# Nanobody replacements against an antibiotic biosynthesis monooxygenase

The target, an antibiotic biosynthesis monooxygenase from Anaerolineae: MAYIYQVSFDIKPEQMNQIEIGASLERTAGYLRTLLPEAPGFITVRAMYALDYQESIHIVVETAWQTWDDLEGHRHSALAEDKVLMEFQPHISLQHLTVHLYEDMA

The starting nanobody, numbered sequentially along its chain: QVQLQESGGGLVQAGGSLRLSCVASGRSIRRHLVVWFRQAPGKERKFVAAILGSITNYAESVKGRFTISRDNAKNTVHLQMNSLKPEDTAVYYCHSLDMFDGKQYWGKGTQVTVSS

Predicted structure:
Amino acid sequence: MAYIYQVSFDIKPEQMNQIEIGASLERTAGYLRTLLPEAPGFITVRAMYALDYQESIHIVVETAWQTWDDLEGHRHSALAEDKVLMEFQPHISLQHLTVHLYEDMA
Amino acid sequence: QVQLQESGGGLVQAGGSLRLSCVASGRSIRRHLVVWFRQAPGKERKFVAAILGSITNYAESVKGRFTISRDNAKNTVHLQMNSLKPEDTAVYYCHSLDMFDGKQYWGKGTQVTVSS
Repeated sequence: MAYIYQVSFDIKPEQMNQIEIGASLERTAGYLRTLLPEAPGFITVRAMYALDYQESIHIVVETAWQTWDDLEGHRHSALAEDKVLMEFQPHISLQHLTVHLYEDMA
Repeated sequence: QVQLQESGGGLVQAGGSLRLSCVASGRSIRRHLVVWFRQAPGKERKFVAAILGSITNYAESVKGRFTISRDNAKNTVHLQMNSLKPEDTAVYYCHSLDMFDGKQYWGKGTQVTVSS
């Protein structure tokens, strides 16, 4: 089983076009895949954006961890938040940002 | 558990300044997303400014006039409001989101009134 840390947030379409969002997501995922393999228990990272939004574009970034303790150890690192969210600044709507923790039952 | 208390509101003339504080008790909000919202009578609550770590975010209507900052030693977030206008009149609310578990907390609000 894996433990998932999920951050999601919105970008207004007038602030970034779809090509810019895709490029930012590729850079975010690539950057995290470069840094996180040294973190204990890291499994993978996914970065996604919703295709069905009309007023804002919903973006989801997830990291997966082998144990709860591995996930909790990662949360003390400011690096991921600073690096991930800075890719979308100034376009990010921080007011709509959410955080969820999941156990992946698959 | 986190409790948030806003202070620094009051009556000020247009063009004046106020500094709002959101003081947290219980636990540190160092790793929280902190957002100021405001609500004028009969209107929807609106976003004003947000801070997470070094990242700040402002509503277009306040950009250049308002500055959000944090003082982690005092477990406090500030909103410096300059060049105030009558349309800034509202109750200002502090909200925090724990970046670890997504739990959210609200203050009770502080009134800001800008007279012409």

Every structure and binding outcome here is a computed prediction, not a measurement.

## S54->A, D98->P, F100->E

What do alanine in CDR2 and proline and glutamate in CDR3 do? The mutant ranks far worse than the starting design, which remains the incumbent. Binder S54 has no steady contact and D98 only grazes target V99, but F100 packs against target E72 and R75. Glutamate may be repelled by E72, and proline may distort the loop, though the mutant has no reliable pose to check.

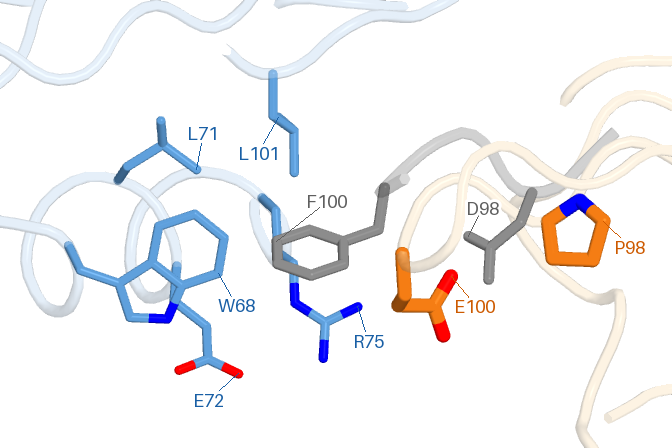
F100->E and D98->P near target E72, R75 and L101, with old side chains gray, new ones orange and target residues blue. Throughout, dashed lines are the polar contacts of just the one model drawn; the text goes by what most predictions agree on, which may be fewer bonds.

## L33->R, L52->N

How do polar residues fare in place of CDR1 and CDR2 leucines? Predicted binding is greatly reduced, and no convincing pose emerges. Binder L33 rests on target L94 and L97, while L52 brushes target L85 and L97. These leucines are probably poor partners for a charge or an amide.

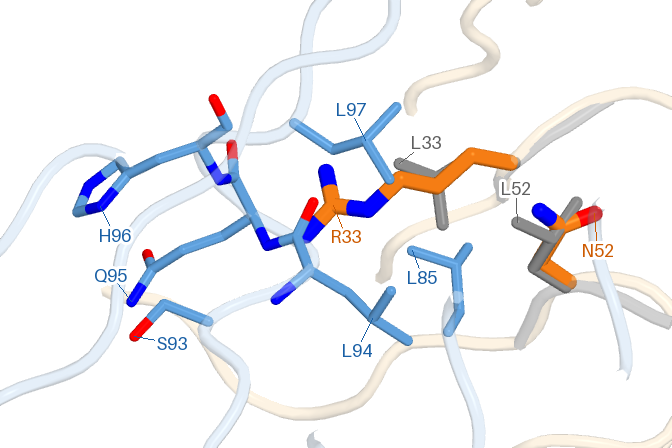
L33->R and L52->N near target L85, L94 and L97.

## L52->M, N57->K

What comes of longer side chains in CDR2? The mutant ranks worse, and its pose shifts. Binder M52 packs on target D82 and M86. Where binder N57 hydrogen-bonds to the backbone of target I92 and L94, K57 reaches that of M86, E87 and Q89. Binder F47 and A50 pick up target P90 and M86, respectively, so gaining contacts does not guarantee a better rank.

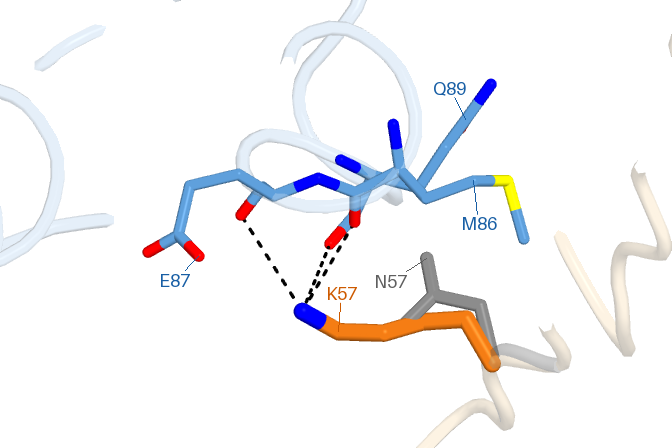
N57->K with target M86, E87 and Q89.

## R31->K, I55->E, D101->Y

What happens when all three CDRs change together? The mutant badly underperforms in silico, with no dependable pose. In the incumbent, binder R31 touches target A78, D101 skims target V99 and L101, and I55 packs on target L85, M86 and Q89. A charge on that largely greasy helical patch is one plausible cost.

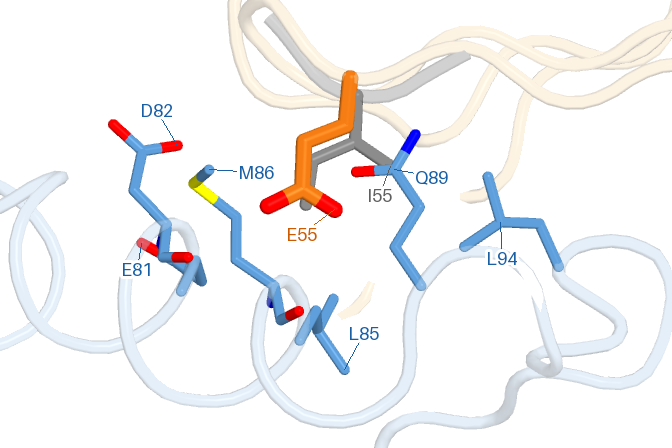
I55->E near target D82, L85, M86 and Q89.

## F100->K, D101->R

How does a more positive CDR3 fare? It is predicted to bind much more weakly and cannot be placed with confidence. Binder F100 loses the ring that lies against target E72 and R75, and the lightly engaged D101 reverses its charge. Repulsion from target R75 could contribute.

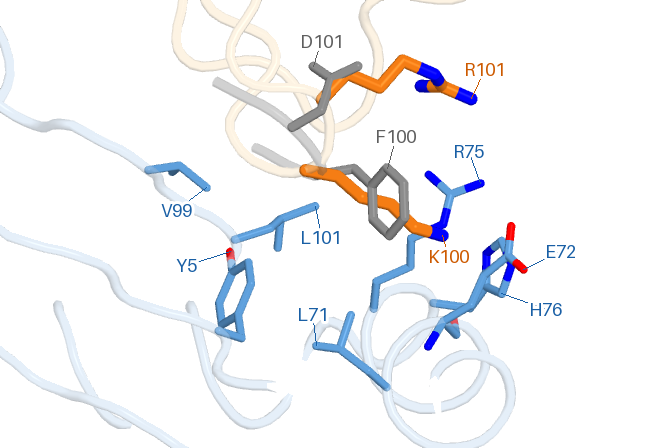
F100->K and D101->R near target E72, R75, V99 and L101.

## R31->N, I55->Y, N57->H

What do a CDR1 amide and CDR2 rings do? The mutant ranks worse and docks differently. Binder N31 has no steady partner, Y55 trades the target's L85 patch for P13 and Q54 through I57, and H57 hydrogen-bonds to target E14. The rings may fit the original site poorly.

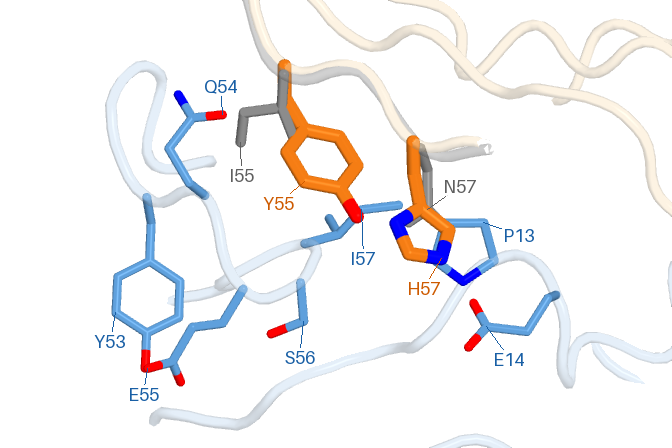
I55->Y and N57->H with target P13, E14 and Q54 through I57.

## A50->L, I55->R

What follows from larger residues at these CDR2 positions? Predicted binding falls sharply, leaving no trustworthy pose. Binder A50 sits against target L94, where leucine may be crowded, and arginine puts a charge where I55 meets target L85 and M86. Either could be responsible.

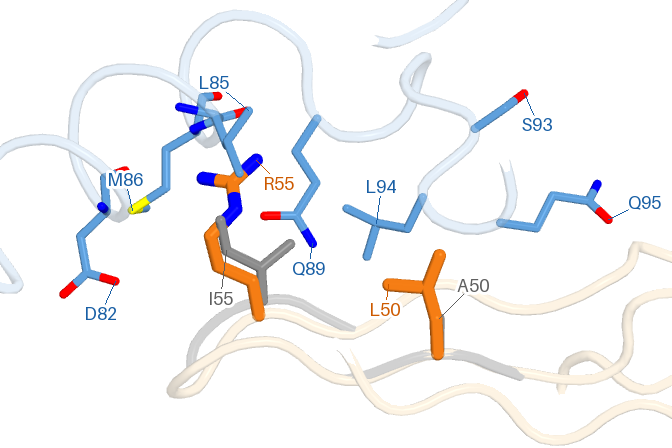
I55->R and A50->L near target L85, M86, Q89 and L94.

## R30->K, I55->L

How much do conservative swaps in CDR1 and CDR2 matter? The mutant ranks far better and becomes the incumbent, carrying both forward. Binder position 30 has no steady contact before or after. L55 packs on target D82, K83 and M86, whereas I55 met L85, M86 and Q89. Binder F47 also gains target P90, and N57 gains M86. Leucine branches farther from the backbone and may seat better on this helix, although it is not tested alone.

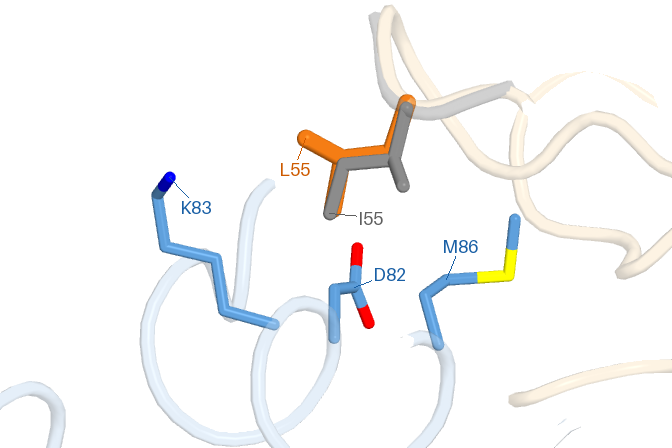
I55->L with target D82, K83 and M86.

## R31->V, M99->F

How do valine in CDR1 and phenylalanine in CDR3 fare? They are predicted to diminish binding greatly, and the pose becomes uncertain. In the new incumbent, binder R31 forms a salt bridge with target D82, hydrogen-bonds to the R75 backbone and packs on H76 and S77. Valine cannot make those polar links. Binder M99 fits among target V7, L85 and V99, perhaps too snugly for a rigid ring.

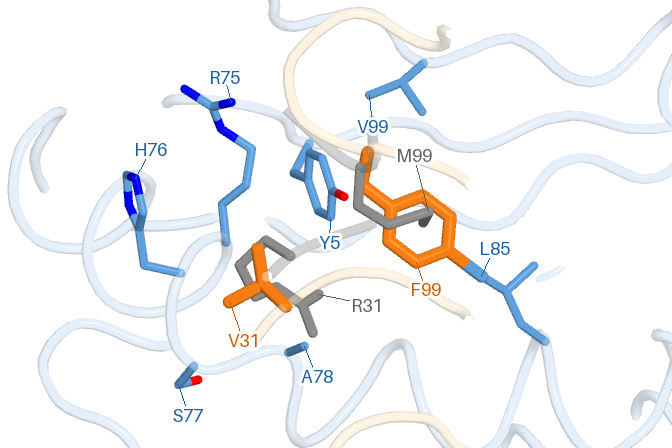
M99->F and R31->V near target Y5, R75, H76, L85 and V99.

## V34->I, L55->I, F100->Y

What does one modest change in each CDR do? The mutant ranks far worse. Binder position 34 still has no steady contact, I55 keeps leucine's partners, and L33 gains target M86. Binder Y100 still packs on target R75 but gives up F100's backbone hydrogen bond to it, and hydrogen-bonds to H76 instead of packing there. These small differences do not readily explain so large a drop.

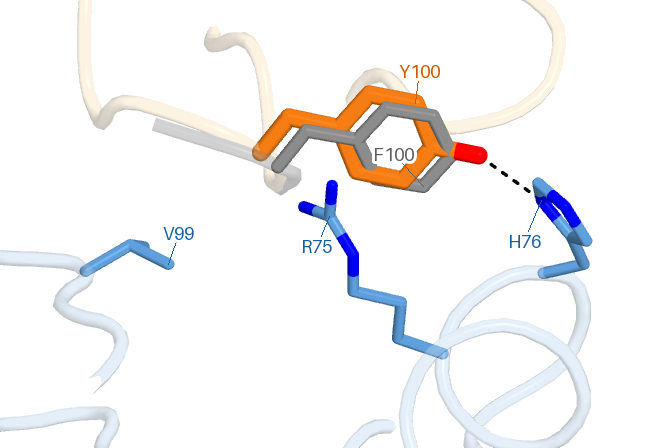
F100->Y with target R75, H76 and V99.

## R31->L, F100->R, Q104->S

What if CDR1 loses an arginine while CDR3 gains one and a serine? Predicted binding is much reduced, with no credible pose. Binder L31 cannot form the salt bridge to target D82, and R100 brings like charge toward target R75. Serine is probably too short to copy binder Q104's hydrogen bond to the target L94 backbone.

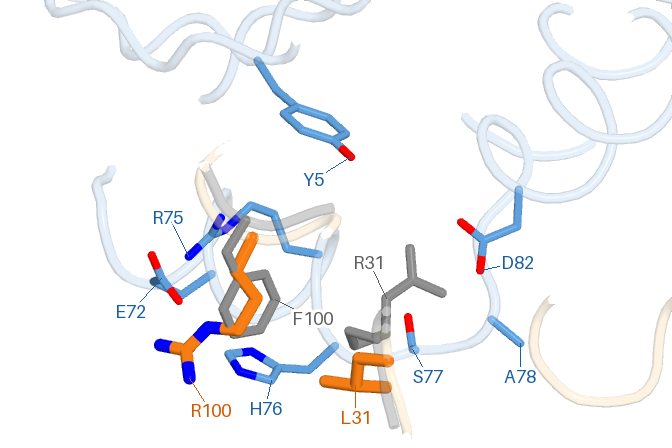
F100->R and R31->L near target R75, H76 and D82.

## L55->E, H95->L

How do an acid in CDR2 and a leucine in CDR3 fare? The mutant underperforms by a wide margin in silico. Binder E55 keeps leucine's partners and adds a salt bridge to target K83, while L95 packs on target L94 as histidine did. Binder L52 gains target L85, but L33 loses Q89. The salt bridge may not repay the cost of placing an acid beside target D82 and M86.

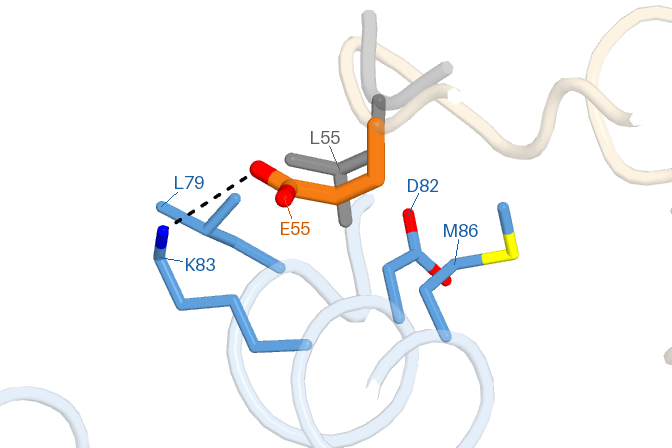
L55->E with target L79, D82, K83 and M86.

## G102->Y, Q104->R

What does extra bulk late in CDR3 do? The mutant ranks far worse. Binder G102 only grazes target V99, whereas Y102 packs on it and hydrogen-bonds to Y5. R104 keeps the bond to the target L94 backbone and adds target L97's. However, binder R31 loses target R75 and H76, and binder L97 loses target L97, suggesting that local gains unsettle the wider fit.

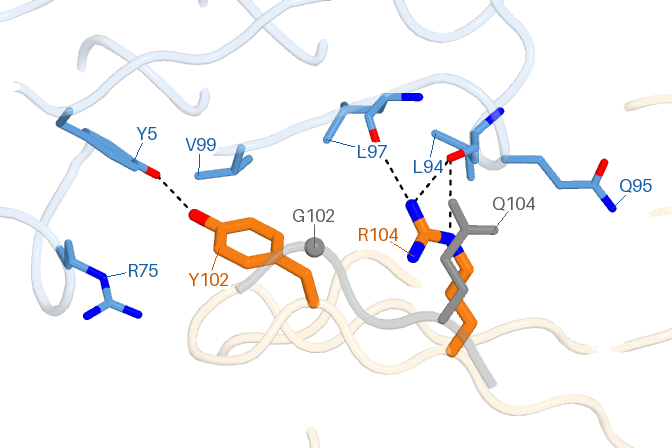
Q104->R and G102->Y with target Y5, L94, L97 and V99.

## M99->F, G102->A

What comes of a ring and an added methyl in CDR3? The mutant is predicted to bind far more weakly and lacks a reliable pose. Besides its hydrophobic packing, binder M99 makes a backbone hydrogen bond to target Y5, which a poorly fitting ring could disturb. Alanine may also restrict a loop shape that G102 allows.

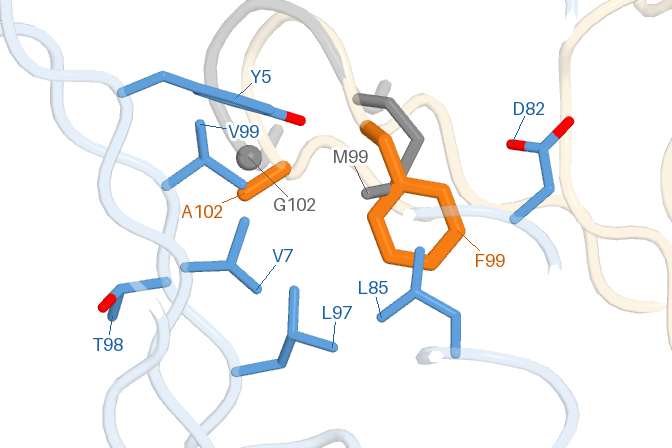
M99->F and G102->A near target Y5, V7, L85 and V99.

## I51->M, D98->I

How do these hydrophobic replacements in CDR2 and CDR3 fare? Predicted binding drops steeply, and no firm pose is found. Binder I51 scarcely reaches target M86, and D98 scarcely reaches target V99. Direct contacts do not explain the loss, so loop shape may be involved.

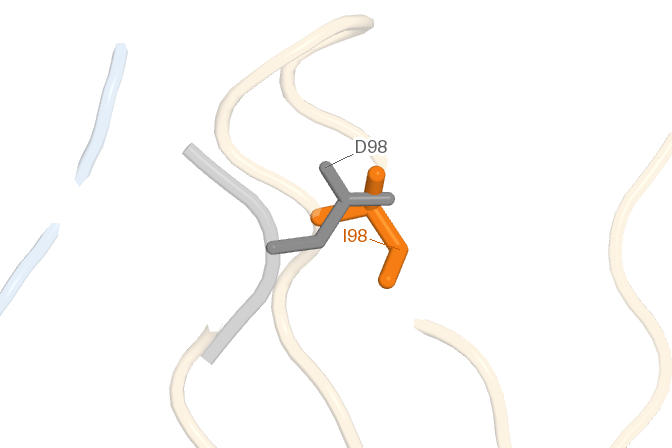
D98->I, with no target residue close enough to be drawn.

## T56->L, G102->K

What do leucine in CDR2 and lysine in CDR3 do? The mutant ranks far worse, with its placement unresolved. Binder T56 has only a glancing contact with target M86, as G102 does with V99. Tyrosine, alanine and lysine at 102 all accompany large losses, hinting that the loop needs glycine's flexibility or small size.

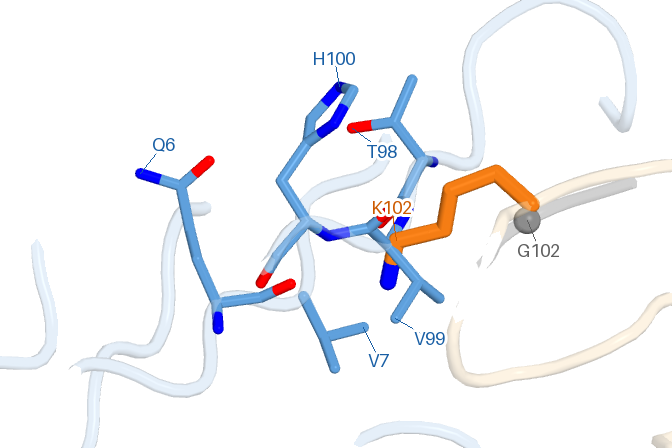
G102->K near target V7, T98 and V99.

## L97->T, D98->S, K103->R

What follows from hydroxyl groups and an arginine in CDR3? The mutant outperforms the incumbent in silico and takes its place, so all three replacements are kept. Binder T97 packs on target L97 as leucine did, S98 still only skims target V99, and position 103 remains without a steady partner. The contacts do not explain the gain, and no single replacement can be credited.

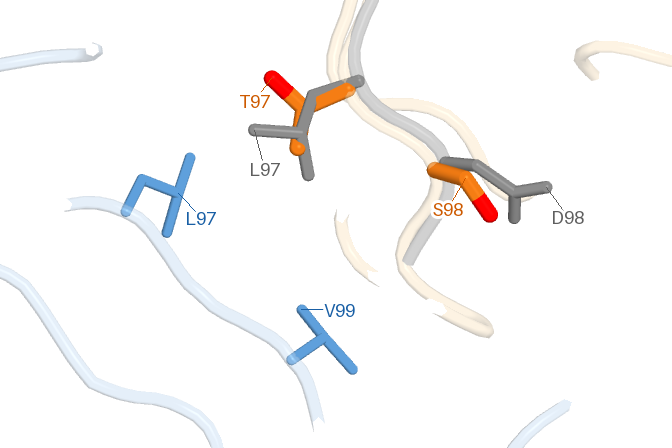
L97->T and D98->S with target L97 and V99.

## R31->Y, L55->I

How do a CDR1 ring and a CDR2 isoleucine fare? They are predicted to diminish binding substantially. Binder Y31 has no steady contact, forfeiting arginine's links to target R75, H76 and D82. I55 moves from target D82, K83 and M86 to L85 and Q89. Binder L33 and F47 lose target Q89 and P90, respectively, and N57 loses its hydrogen bond to Q89, suggesting a broadly loosened fit.

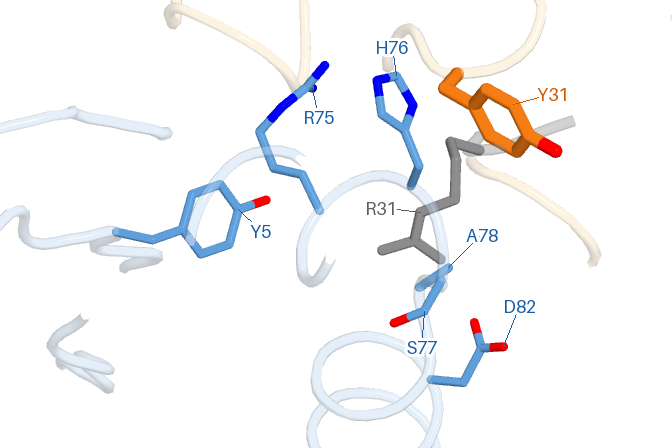
R31->Y near target R75, H76 and D82.

## L33->Y, V35->P

What do tyrosine and proline do late in CDR1? The mutant ranks far worse and adopts another pose. Binder L33 packs on target Q89, but Y33 hydrogen-bonds to target Q18 and packs on I21 and I57. Position 35 goes from brushing target Q89 to brushing Q18. Added bulk or a proline-distorted backbone may disfavor the earlier site.

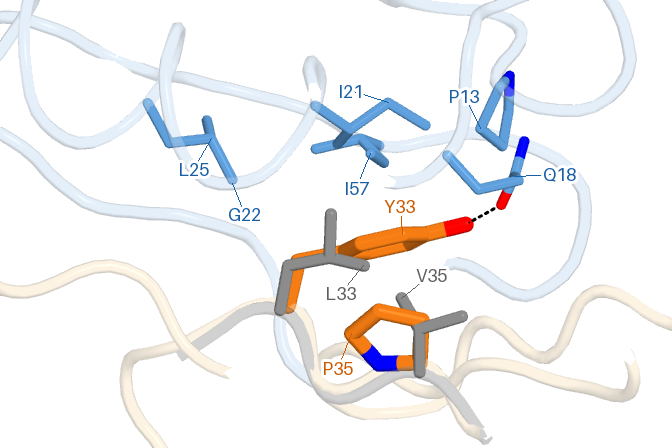
L33->Y and V35->P with target Q18, I21 and I57.

## The resulting design and what the target favors

The best design carries R30->K, I55->L, L97->T, D98->S and K103->R. It ranks far better than the start, and its interface is predicted with confidence.

Its sequence is: QVQLQESGGGLVQAGGSLRLSCVASGRSIKRHLVVWFRQAPGKERKFVAAILGSLTNYAESVKGRFTISRDNAKNTVHLQMNSLKPEDTAVYYCHSTSMFDGRQYWGKGTQVTVSS

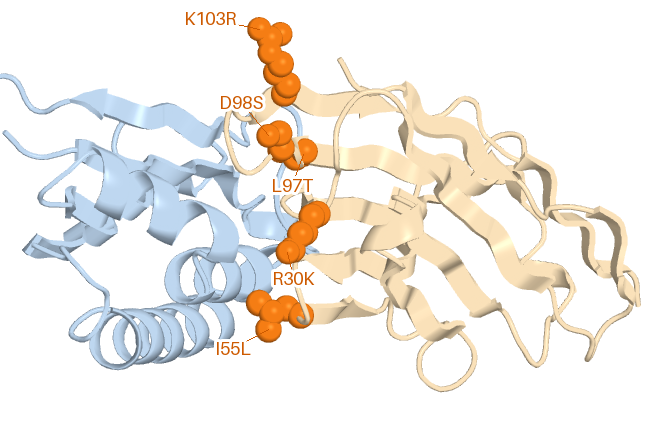
The whole final complex, with the target pale blue, the binder pale orange and side chains that differ from the start as orange spheres.

Because replacements always come in groups, these preferences are inferences. Along the target's helical surface, the predictions favor arginine at binder 31 to reach target D82 and the R75 backbone, and phenylalanine at 100 against target R75 and H76. They favor leucines at binder 52 and 55 over target D82 and M86, and asparagine at 57 to hydrogen-bond with target Q89 and the M86 backbone. Binder L33, F47 and A50 supply nonpolar packing around target Q89.

At the target's strands, they favor a flexible methionine at binder 99, bonded through its backbone to target Y5 and packed among V7, V99 and helical L85. Target loop residue L94 is covered by binder F37, H95 and W106, with Q104 bonding to its backbone, while binder T97 suffices against target L97.

The predictions weigh against replacing binder R31, F100 or G102, against charge at 55, and against a ring at 99 or extra bulk at 33. They favor keeping this overall fit, since mutants that add a salt bridge or hydrogen bond can still rank much worse.